# Swaps in an antibody Fv modelled against antibiotic biosynthesis monooxygenase

Target, antibiotic biosynthesis monooxygenase: MFLLVAHFRDDRPDGAAGTGEPEVPSPAELLAAAPECRWLRYARSTEDVRRRVLVAEFGTAADYRAALSPFHVRESVVPWLSTADVAWTGLSEVLLSADGGSVDRHVPTVDPDGG

Starting Fv, numbered sequentially along each chain: VH: EVQLQQSGAEIVRSGASVKLSCAASGFDIAGTFMHWVKQRPEQGLEWIGWIMHLLSVYAYAPKFQGKATMTADTSSNTAYLQLSRLTSEDTAVYFCNGERYGPRGRRLSYWGQGTTLTVSS VL: DVLMTQTPLSLPVSLGDQASISCRSSQSLLEDEDDHPVEWYLQKPGQSPKLLIYKASKRFSGVPDRFSGSGSGTDFTLKISRVEAEDLGVYYCFQPEDDTLTFGGGTKLEIK

This is the structural model for those sequences.
């Protein structure tokens, strides 16, 4: 179980609202439509509307790579993700999950060596 | 100026491993699809794989799984291709290629000059 | 894997001729109505490959307008309206569609 987390900062004074552009970027919608994407949240900071966060879940690291491999995703989603704040953006392995009072603990499976 | 500078020619014994380098200037490899391409003498182009380091995504052609390992070092802005258990079939020129799409889908493409690998028996 | 089959393997021409190179994929490459991801590369002798055409028909920056690409589905064509000496070399089509990307076998454009 893996999470992609990406943080964005929109440097425009009014964010998207003043420009006529969609509140949700089309690359986020395209990633949400990927079969390997279990769920996705694209959210706006309650304290600064220019700050955005993407969180998406994938079953395996291979599922995550498969979701980003189709040409249309690589052409649009990957460049968009590359505008994210590098220090706070990446793929993480889930160690704890909970759903409706059901709690699961996960043993790490991925060695981050090689990068 | 944008440039991909590849490491110099290599002569390596059969059974050994080698690590080829591709150093970028004028752009960051972290956010770039870094491809590797093989060309045997007098033959066509073969795609080995790509790596996009920022997002930890990669793909390998099935023929090169277990043969090739792609890595990147963002501090030196350099991509690497390691080839293991070398045979005469690995004697080739190896190219790196940087692929990006800019704003509004503008295509960017940067090629290294190639590295000649010769595998001796 | 998607197999890309190029024809002809060798194309002898005179300078000023029109040239046409064909590439056929083993599977349809149609992602949506207008997106056909096929690329064309030229490799001149002793040089690295260089991108000419992307998305089947879009010329890369600095590529002369005598180069044009067309096609959809499984059939793609590169045309050179008037061959110049600098156009000689080997042309490759390329499909970047899936997680296994493939080149065509190449077409050598050479003087008759």
């Amino acid at each position: 179980m893996f999470l992609l987390v990406a943080h964005f900062r929109d440097d425009r004074p009014d964010g998207a609202a003043g420009t006529g552009e969609p509140e949700v970027p089309s690359p986020a919608e395209l990633l949400a439509a990927a079969p390997e994407c279990r769920w996705l949240r694209y959210a706006r900071s309650t304290e600064d509307v220019r700050r955005r966060v993407l969180v998406a879940e994938f079953g395996t690291a291979a599922d995550y790579r498969a979701a980003l491999s189709p040409f249309h995703v690589r052409e649009s989603v990957v460049p968009w993700l590359s505008t994210a704040d590098v220090a706070w953006t990446g793929l993480s392995e889930v160690l704890l999950s909970a759903d409706g009072g059901s709690v699961d603990r996960h043993v790490p499976t991925v060695d981050p060596d090689g990068g | 100026e944008v440039q991909l500078q590849q490491s110099g020619a290599e002569i390596v014994r059969s059974g050994a491993s080698v690590k080829l380098s591709c150093a970028a200037s004028g752009f960051d490899i972290a956010g770039t699809f870094m491809h590797w391409v093989k060309q045997r003498p007098e033959q066509g182009l073969e795609w080995i794989g790509w790596i996009m380091h920022l997002l930890s995504v990669y793909a390998y052609a099935p023929k090169f799984q277990g043969k090739a390992t792609m890595t990147a070092d963002t501090s030196s802005n350099t991509a690497y291709l390691q080839l293991s258990r070398l045979t005469s079939e690995d004697t080739a020129v190896y190219f790196c290629n940087g692929e990006r799409y800019g704003p509004r889908g503008r295509r960017l493409s940067y090629w290294g000059q190639g590295t000649t690998l010769t595998v001796s028996s | 894997d998607v197999l890309m089959t190029q024809t002809p393997l060798s194309l002898p021409v005179s300078l000023g001729d029109q040239a046409s190179i064909s590439c056929r994929s083993s599977q349809s490459l149609l992602e949506d109505e207008d997106d056909h991801p096929v690329e064309w590369y030229l490799q001149k002798p002793g040089q690295s490959p260089k991108l000419l055409i992307y998305k089947a028909s879009k010329r890369f920056s600095g590529v002369p307008d005598r180069f044009s690409g067309s096609g959809s589905g499984t059939d793609f064509t590169l045309k050179i309206s008037r061959v110049e000496a600098e156009d000689l070399g080997v042309y490759y089509c390329f499909q970047p569609e899936d997680d296994t990307l493939t080149f065509g076998g190449g077409t050598k454009l050479e003087i008759k």

All structures and effects on binding were computed from models of the interface, and none was measured.

## Light P37D

Light P37D was predicted to weaken binding. Pro37, in CDR-L1, packed against target Phe71, and Asp37 kept that contact. A carboxylate was probably a poorer neighbour for the aromatic ring than the nonpolar proline, which also constrains the loop. The starting design remained the parent.

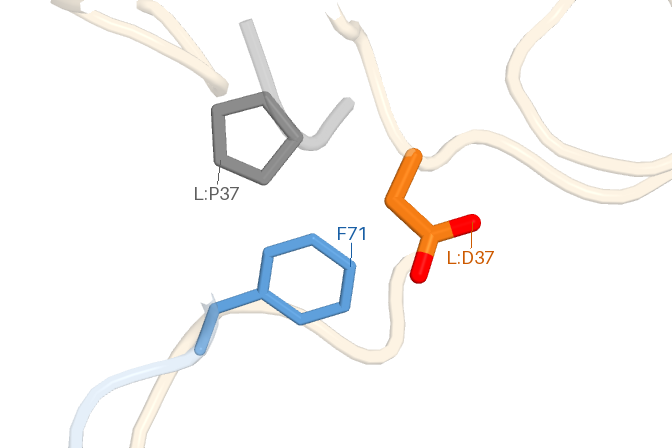
Light P37D beside target Phe71, with the old side chain in gray, the new one in orange and target residues in blue. Each close-up shows one of several predicted models, with close polar atoms joined by dashes; the text goes by what most predictions agree on, which may be fewer bonds.

## Heavy Y58S and light P96Y

With heavy Y58S and light P96Y, the mutant ended up binding far worse in the model. In the parent, heavy Tyr58 (CDR-H2) packed against and hydrogen-bonded to target Arg65. Light Pro96 (CDR-L3) lay against target Phe71 and made a backbone hydrogen bond with Arg74. The mutant could not be placed reliably on the target, so loss of the heavy-chain ring could not be separated from possible crowding by the new light-chain one. Both swaps were dropped.

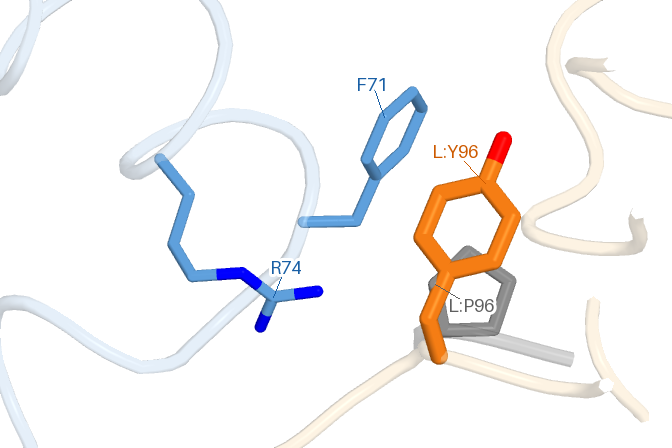
Light P96Y with target Phe71 and Arg74.

## Heavy V57I

Predicted affinity after heavy V57I stood above that of the parent. Like valine, Ile57 in CDR-H2 packed against target Tyr64, Arg65 and Leu68. Isoleucine keeps the branched shape and adds a carbon, which may have filled this largely nonpolar helical patch more snugly. This mutant became the parent.

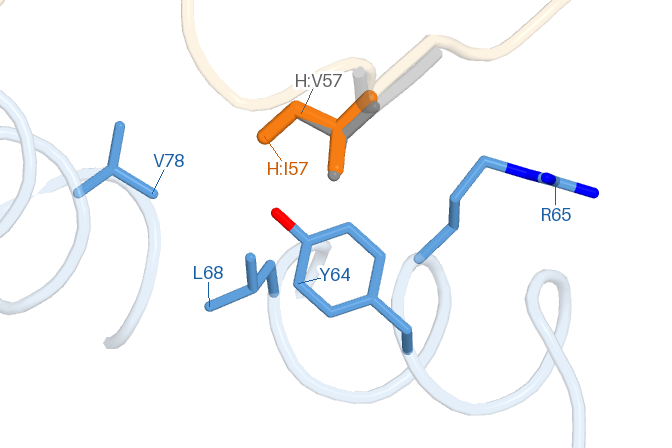
Heavy V57I among target Tyr64, Arg65, Leu68 and Val78.

## Light D98Q

Once light D98Q was in the sequence, computed affinity was essentially unchanged. Asp98, in CDR-L3, had a backbone hydrogen bond with target Arg74, whereas Gln98 made no persistent contact. Neither that bond nor the negative charge appeared essential. The swap was not retained.

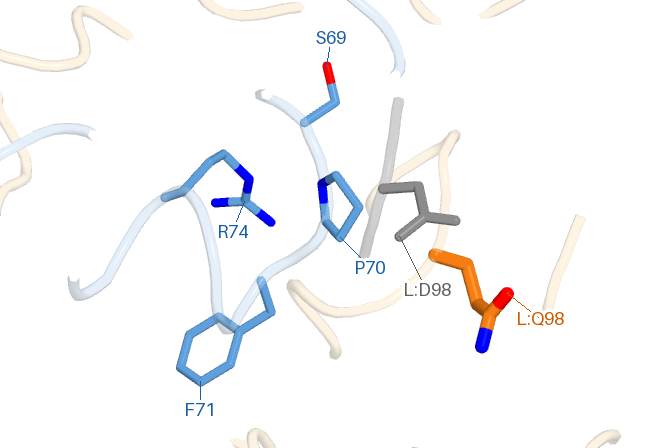
Light D98Q near target Ser69, Pro70, Phe71 and Arg74.

## Heavy L54G and S56M

The mutant carrying heavy L54G and S56M roughly matched the parent in predicted binding. In CDR-H2, Gly54 gave up the leucine's packing against target Ser82 and Val86, while Met56, like the serine, only grazed target Tyr64 and Arg65. Heavy Met52 newly met target Val78. Either this offset the loss or Leu54 had contributed little. The parent was kept.

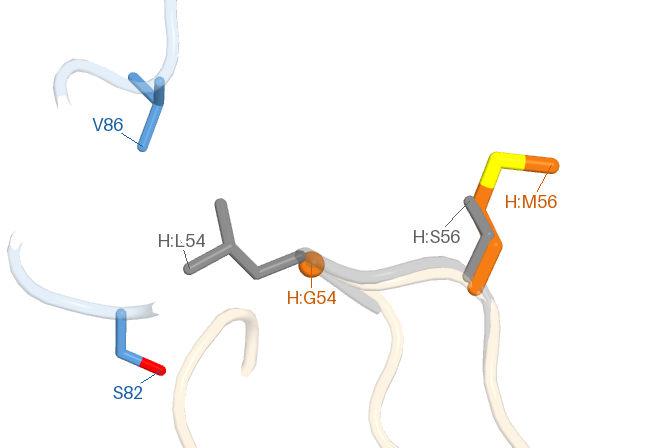
Heavy S56M and L54G with target Ser82 and Val86.

## Heavy L55G

For heavy L55G, the prediction was that binding deteriorated sharply. Leu55, also in CDR-H2, rested on target Val78 and Leu81 and formed a backbone hydrogen bond with Tyr64. With glycine, the model found no dependable binding position. Removing the side chain probably emptied a hydrophobic site and loosened the backbone around that bond. Leucine stayed.

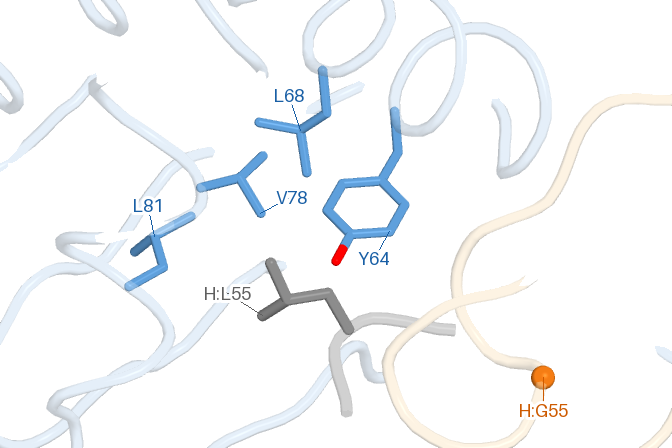
Heavy L55G laid onto the parent's pose, with target Tyr64, Leu68, Val78 and Leu81.

## Heavy L54N

As for heavy L54N, the binder was expected to bind about as well as before. The polar Asn54 made no lasting contact in place of the leucine's packing on target Ser82 and Val86. Together with the glycine result, this suggested that Leu54 added little, unlike its neighbour Leu55. The parent did not change.

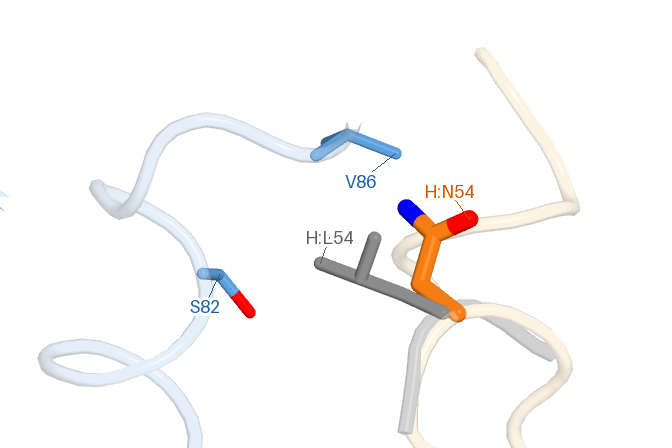
Heavy L54N beside target Ser82 and Val86.

## Heavy L54F and light P96A

Modelled affinity after heavy L54F and light P96A exceeded the parent's. Heavy Phe54 kept the contacts with target Ser82 and Val86 and also reached Thr89. Light Ala96 lost the proline's packing on target Phe71 but kept the backbone hydrogen bond with Arg74, and neighbouring light Glu97 gained a backbone-to-backbone hydrogen bond with Phe71. The broader ring, a less constrained CDR-L3, or both could have helped; neither swap was tested alone. Both were carried forward.

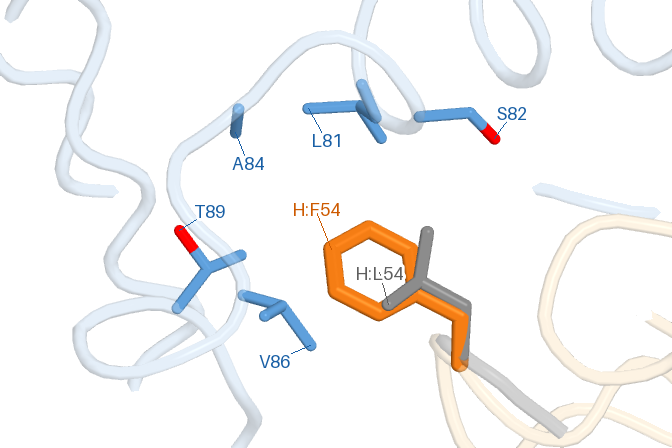
Heavy L54F with target Leu81, Ser82, Ala84, Val86 and Thr89.

## Heavy F54W and Y101E

With heavy F54W and Y101E in the sequence, predicted affinity was lower. Trp54 kept the phenylalanine's partners and added target Leu81. In CDR-H3, Tyr101 had packed on target Phe71 and Glu75, but Glu101 merely brushed Glu75 and Pro79. Light Lys55 also stopped packing on target Glu75. Trading a ring for a negative charge near a target glutamate was a plausible cause, although a cost from the bulkier tryptophan could not be excluded. Neither swap was kept.

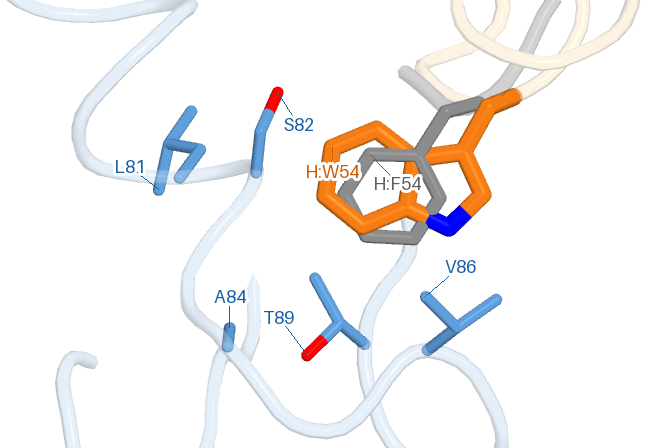
Heavy F54W with target Leu81, Ser82, Ala84, Val86 and Thr89.

## Heavy L55F and light D98M

The mutant carrying heavy L55F and light D98M fell far short of the parent in computed binding. Heavy Phe55 kept the leucine's contacts and added target Ser82, but heavy Phe54 lost its hold on Ser82 and Thr89. Light Met98 only skimmed target Arg74, without the aspartate's hydrogen bond, and the bond between light Glu97 and target Phe71 disappeared. Since light position 98 had earlier tolerated glutamine, an oversized Phe55 displacing its neighbour seemed the likelier cause, but the swaps were not separated. Both were discarded.

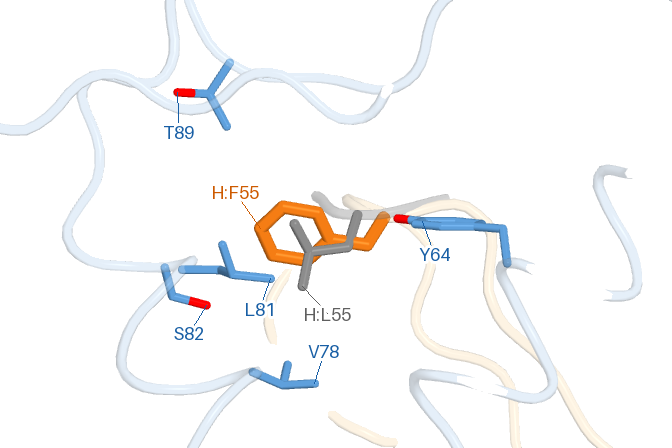
Heavy L55F among target Tyr64, Val78, Leu81, Ser82 and Thr89.

## Heavy G31T and Y101F

For heavy G31T and Y101F, the model indicated that binding improved. Thr31, in CDR-H1, packed against target Ser82, which glycine had scarcely reached. Phe101 kept the tyrosine's contacts with target Phe71 and Glu75 and added Arg74, so the hydroxyl appeared dispensable. Heavy Met52 gained packing on target Val78, while light Lys55 lost its packing on Glu75. Closer nonpolar contact along the target helix may explain the gain, which could not be assigned to either swap. The pair entered the parent.

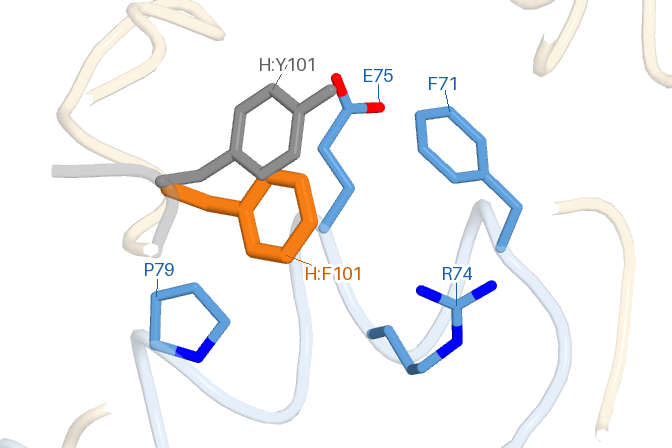
Heavy Y101F with target Phe71, Arg74, Glu75 and Pro79.

## Heavy F101E

With heavy F101E, the binder ended up binding worse by prediction. The ring's packing on target Phe71, Arg74 and Glu75 gave way to glancing contact with Glu75 and Pro79, and heavy Met52 left target Val78. This single swap showed that glutamate here was unfavourable by itself, presumably through lost packing and repulsion from target Glu75. Phe101 was retained.

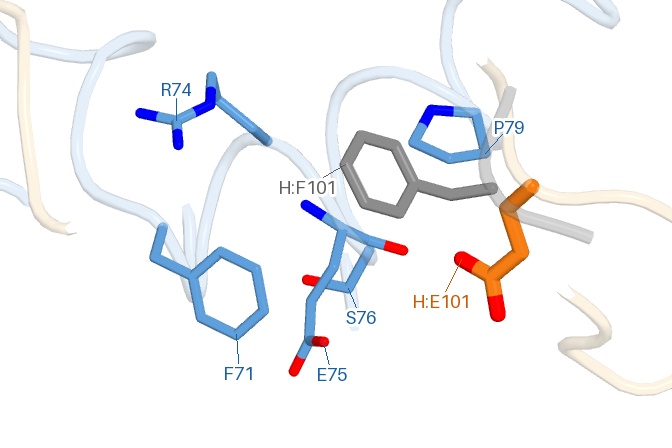
Heavy F101E near target Phe71, Arg74, Glu75, Ser76 and Pro79.

## Light E97L and D98N

Expected affinity after light E97L and D98N stood about level with the parent's. Leu97 kept the backbone hydrogen bond with target Phe71, Asn98 kept the one with Arg74, and light Glu31 began to pack on target His72. Both bonds survived removal of the negative charges, suggesting that this stretch of CDR-L3 relied little on its acidic side chains. The swaps were not adopted.

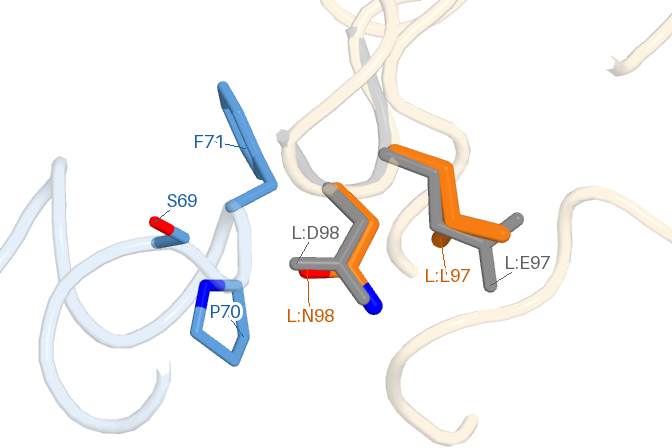
Light E97L and D98N with target Ser69, Pro70 and Phe71.

## Light E31F and E97N

Once light E31F and E97N were introduced, modelled affinity was about the same. Phe31, in CDR-L1, packed against target His72, which the glutamate had only grazed, and Asn97 preserved the backbone bond with target Phe71. The contacts did not explain why the added packing brought no gain. The parent was again kept.

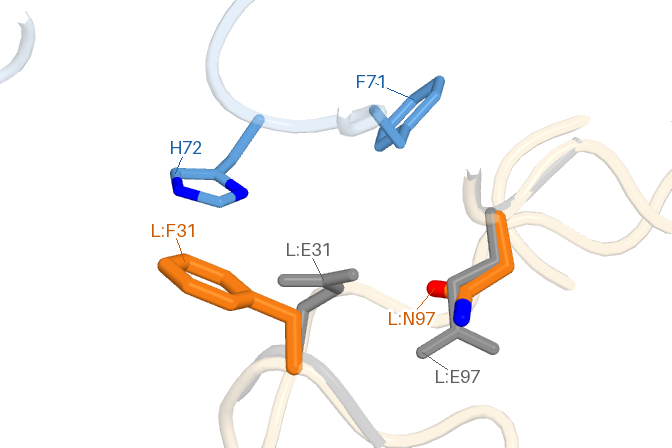
Light E97N and E31F with target Phe71 and His72.

## Final design

The best design carried heavy G31T, L54F, V57I and Y101F and light P96A. It was predicted to bind far better than the starting Fv, with a confidently modelled interface.

Final Fv: VH: EVQLQQSGAEIVRSGASVKLSCAASGFDIATTFMHWVKQRPEQGLEWIGWIMHFLSIYAYAPKFQGKATMTADTSSNTAYLQLSRLTSEDTAVYFCNGERFGPRGRRLSYWGQGTTLTVSS VL: DVLMTQTPLSLPVSLGDQASISCRSSQSLLEDEDDHPVEWYLQKPGQSPKLLIYKASKRFSGVPDRFSGSGSGTDFTLKISRVEAEDLGVYYCFQAEDDTLTFGGGTKLEIK

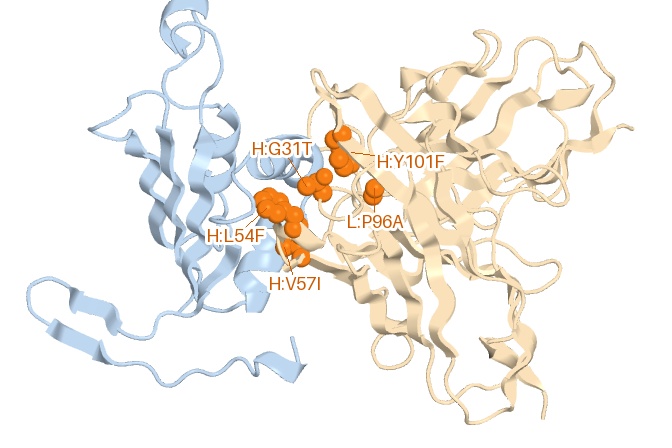
The whole final complex, with the target in pale blue, the binder in pale orange and side chains that differ from the start as orange spheres.

## What the predictions favoured

The predictions favoured well-fitted hydrophobic side chains against the target's helical surface from Tyr64 to Ser82. In the heavy chain, this meant isoleucine at 57 against target Tyr64, Arg65 and Leu68, leucine at 55 on target Val78 and Leu81, and an aromatic ring at 101 beside target Phe71 and Glu75. Heavy Phe54 and Thr31 covered the region around target Ser82, though each was gained with a second swap. Heavy Phe33, Trp50 and Met52 supplied further packing around target Arg74 and Val78 but were never varied, and heavy Tyr58 lay on target Arg65.

In the light chain, the preferred arrangement had Pro37 against target Phe71, Lys55 in a salt bridge with target Glu75, and positions 96 to 98 making backbone hydrogen bonds with target Phe71 and Arg74. Alanine served at 96, while 97 and 98 accepted several side chains. Light Asp35 remained close to the like-charged target Glu75, and replacing it was not tested.

The predictions argued against acidic residues at heavy 101 or light 37 and against glycine at heavy 55. Less certainly, because the swaps came in pairs, they disfavoured large rings at heavy 55 or light 96 and removal of heavy Tyr58. Extra contacts alone did not ensure better predicted binding.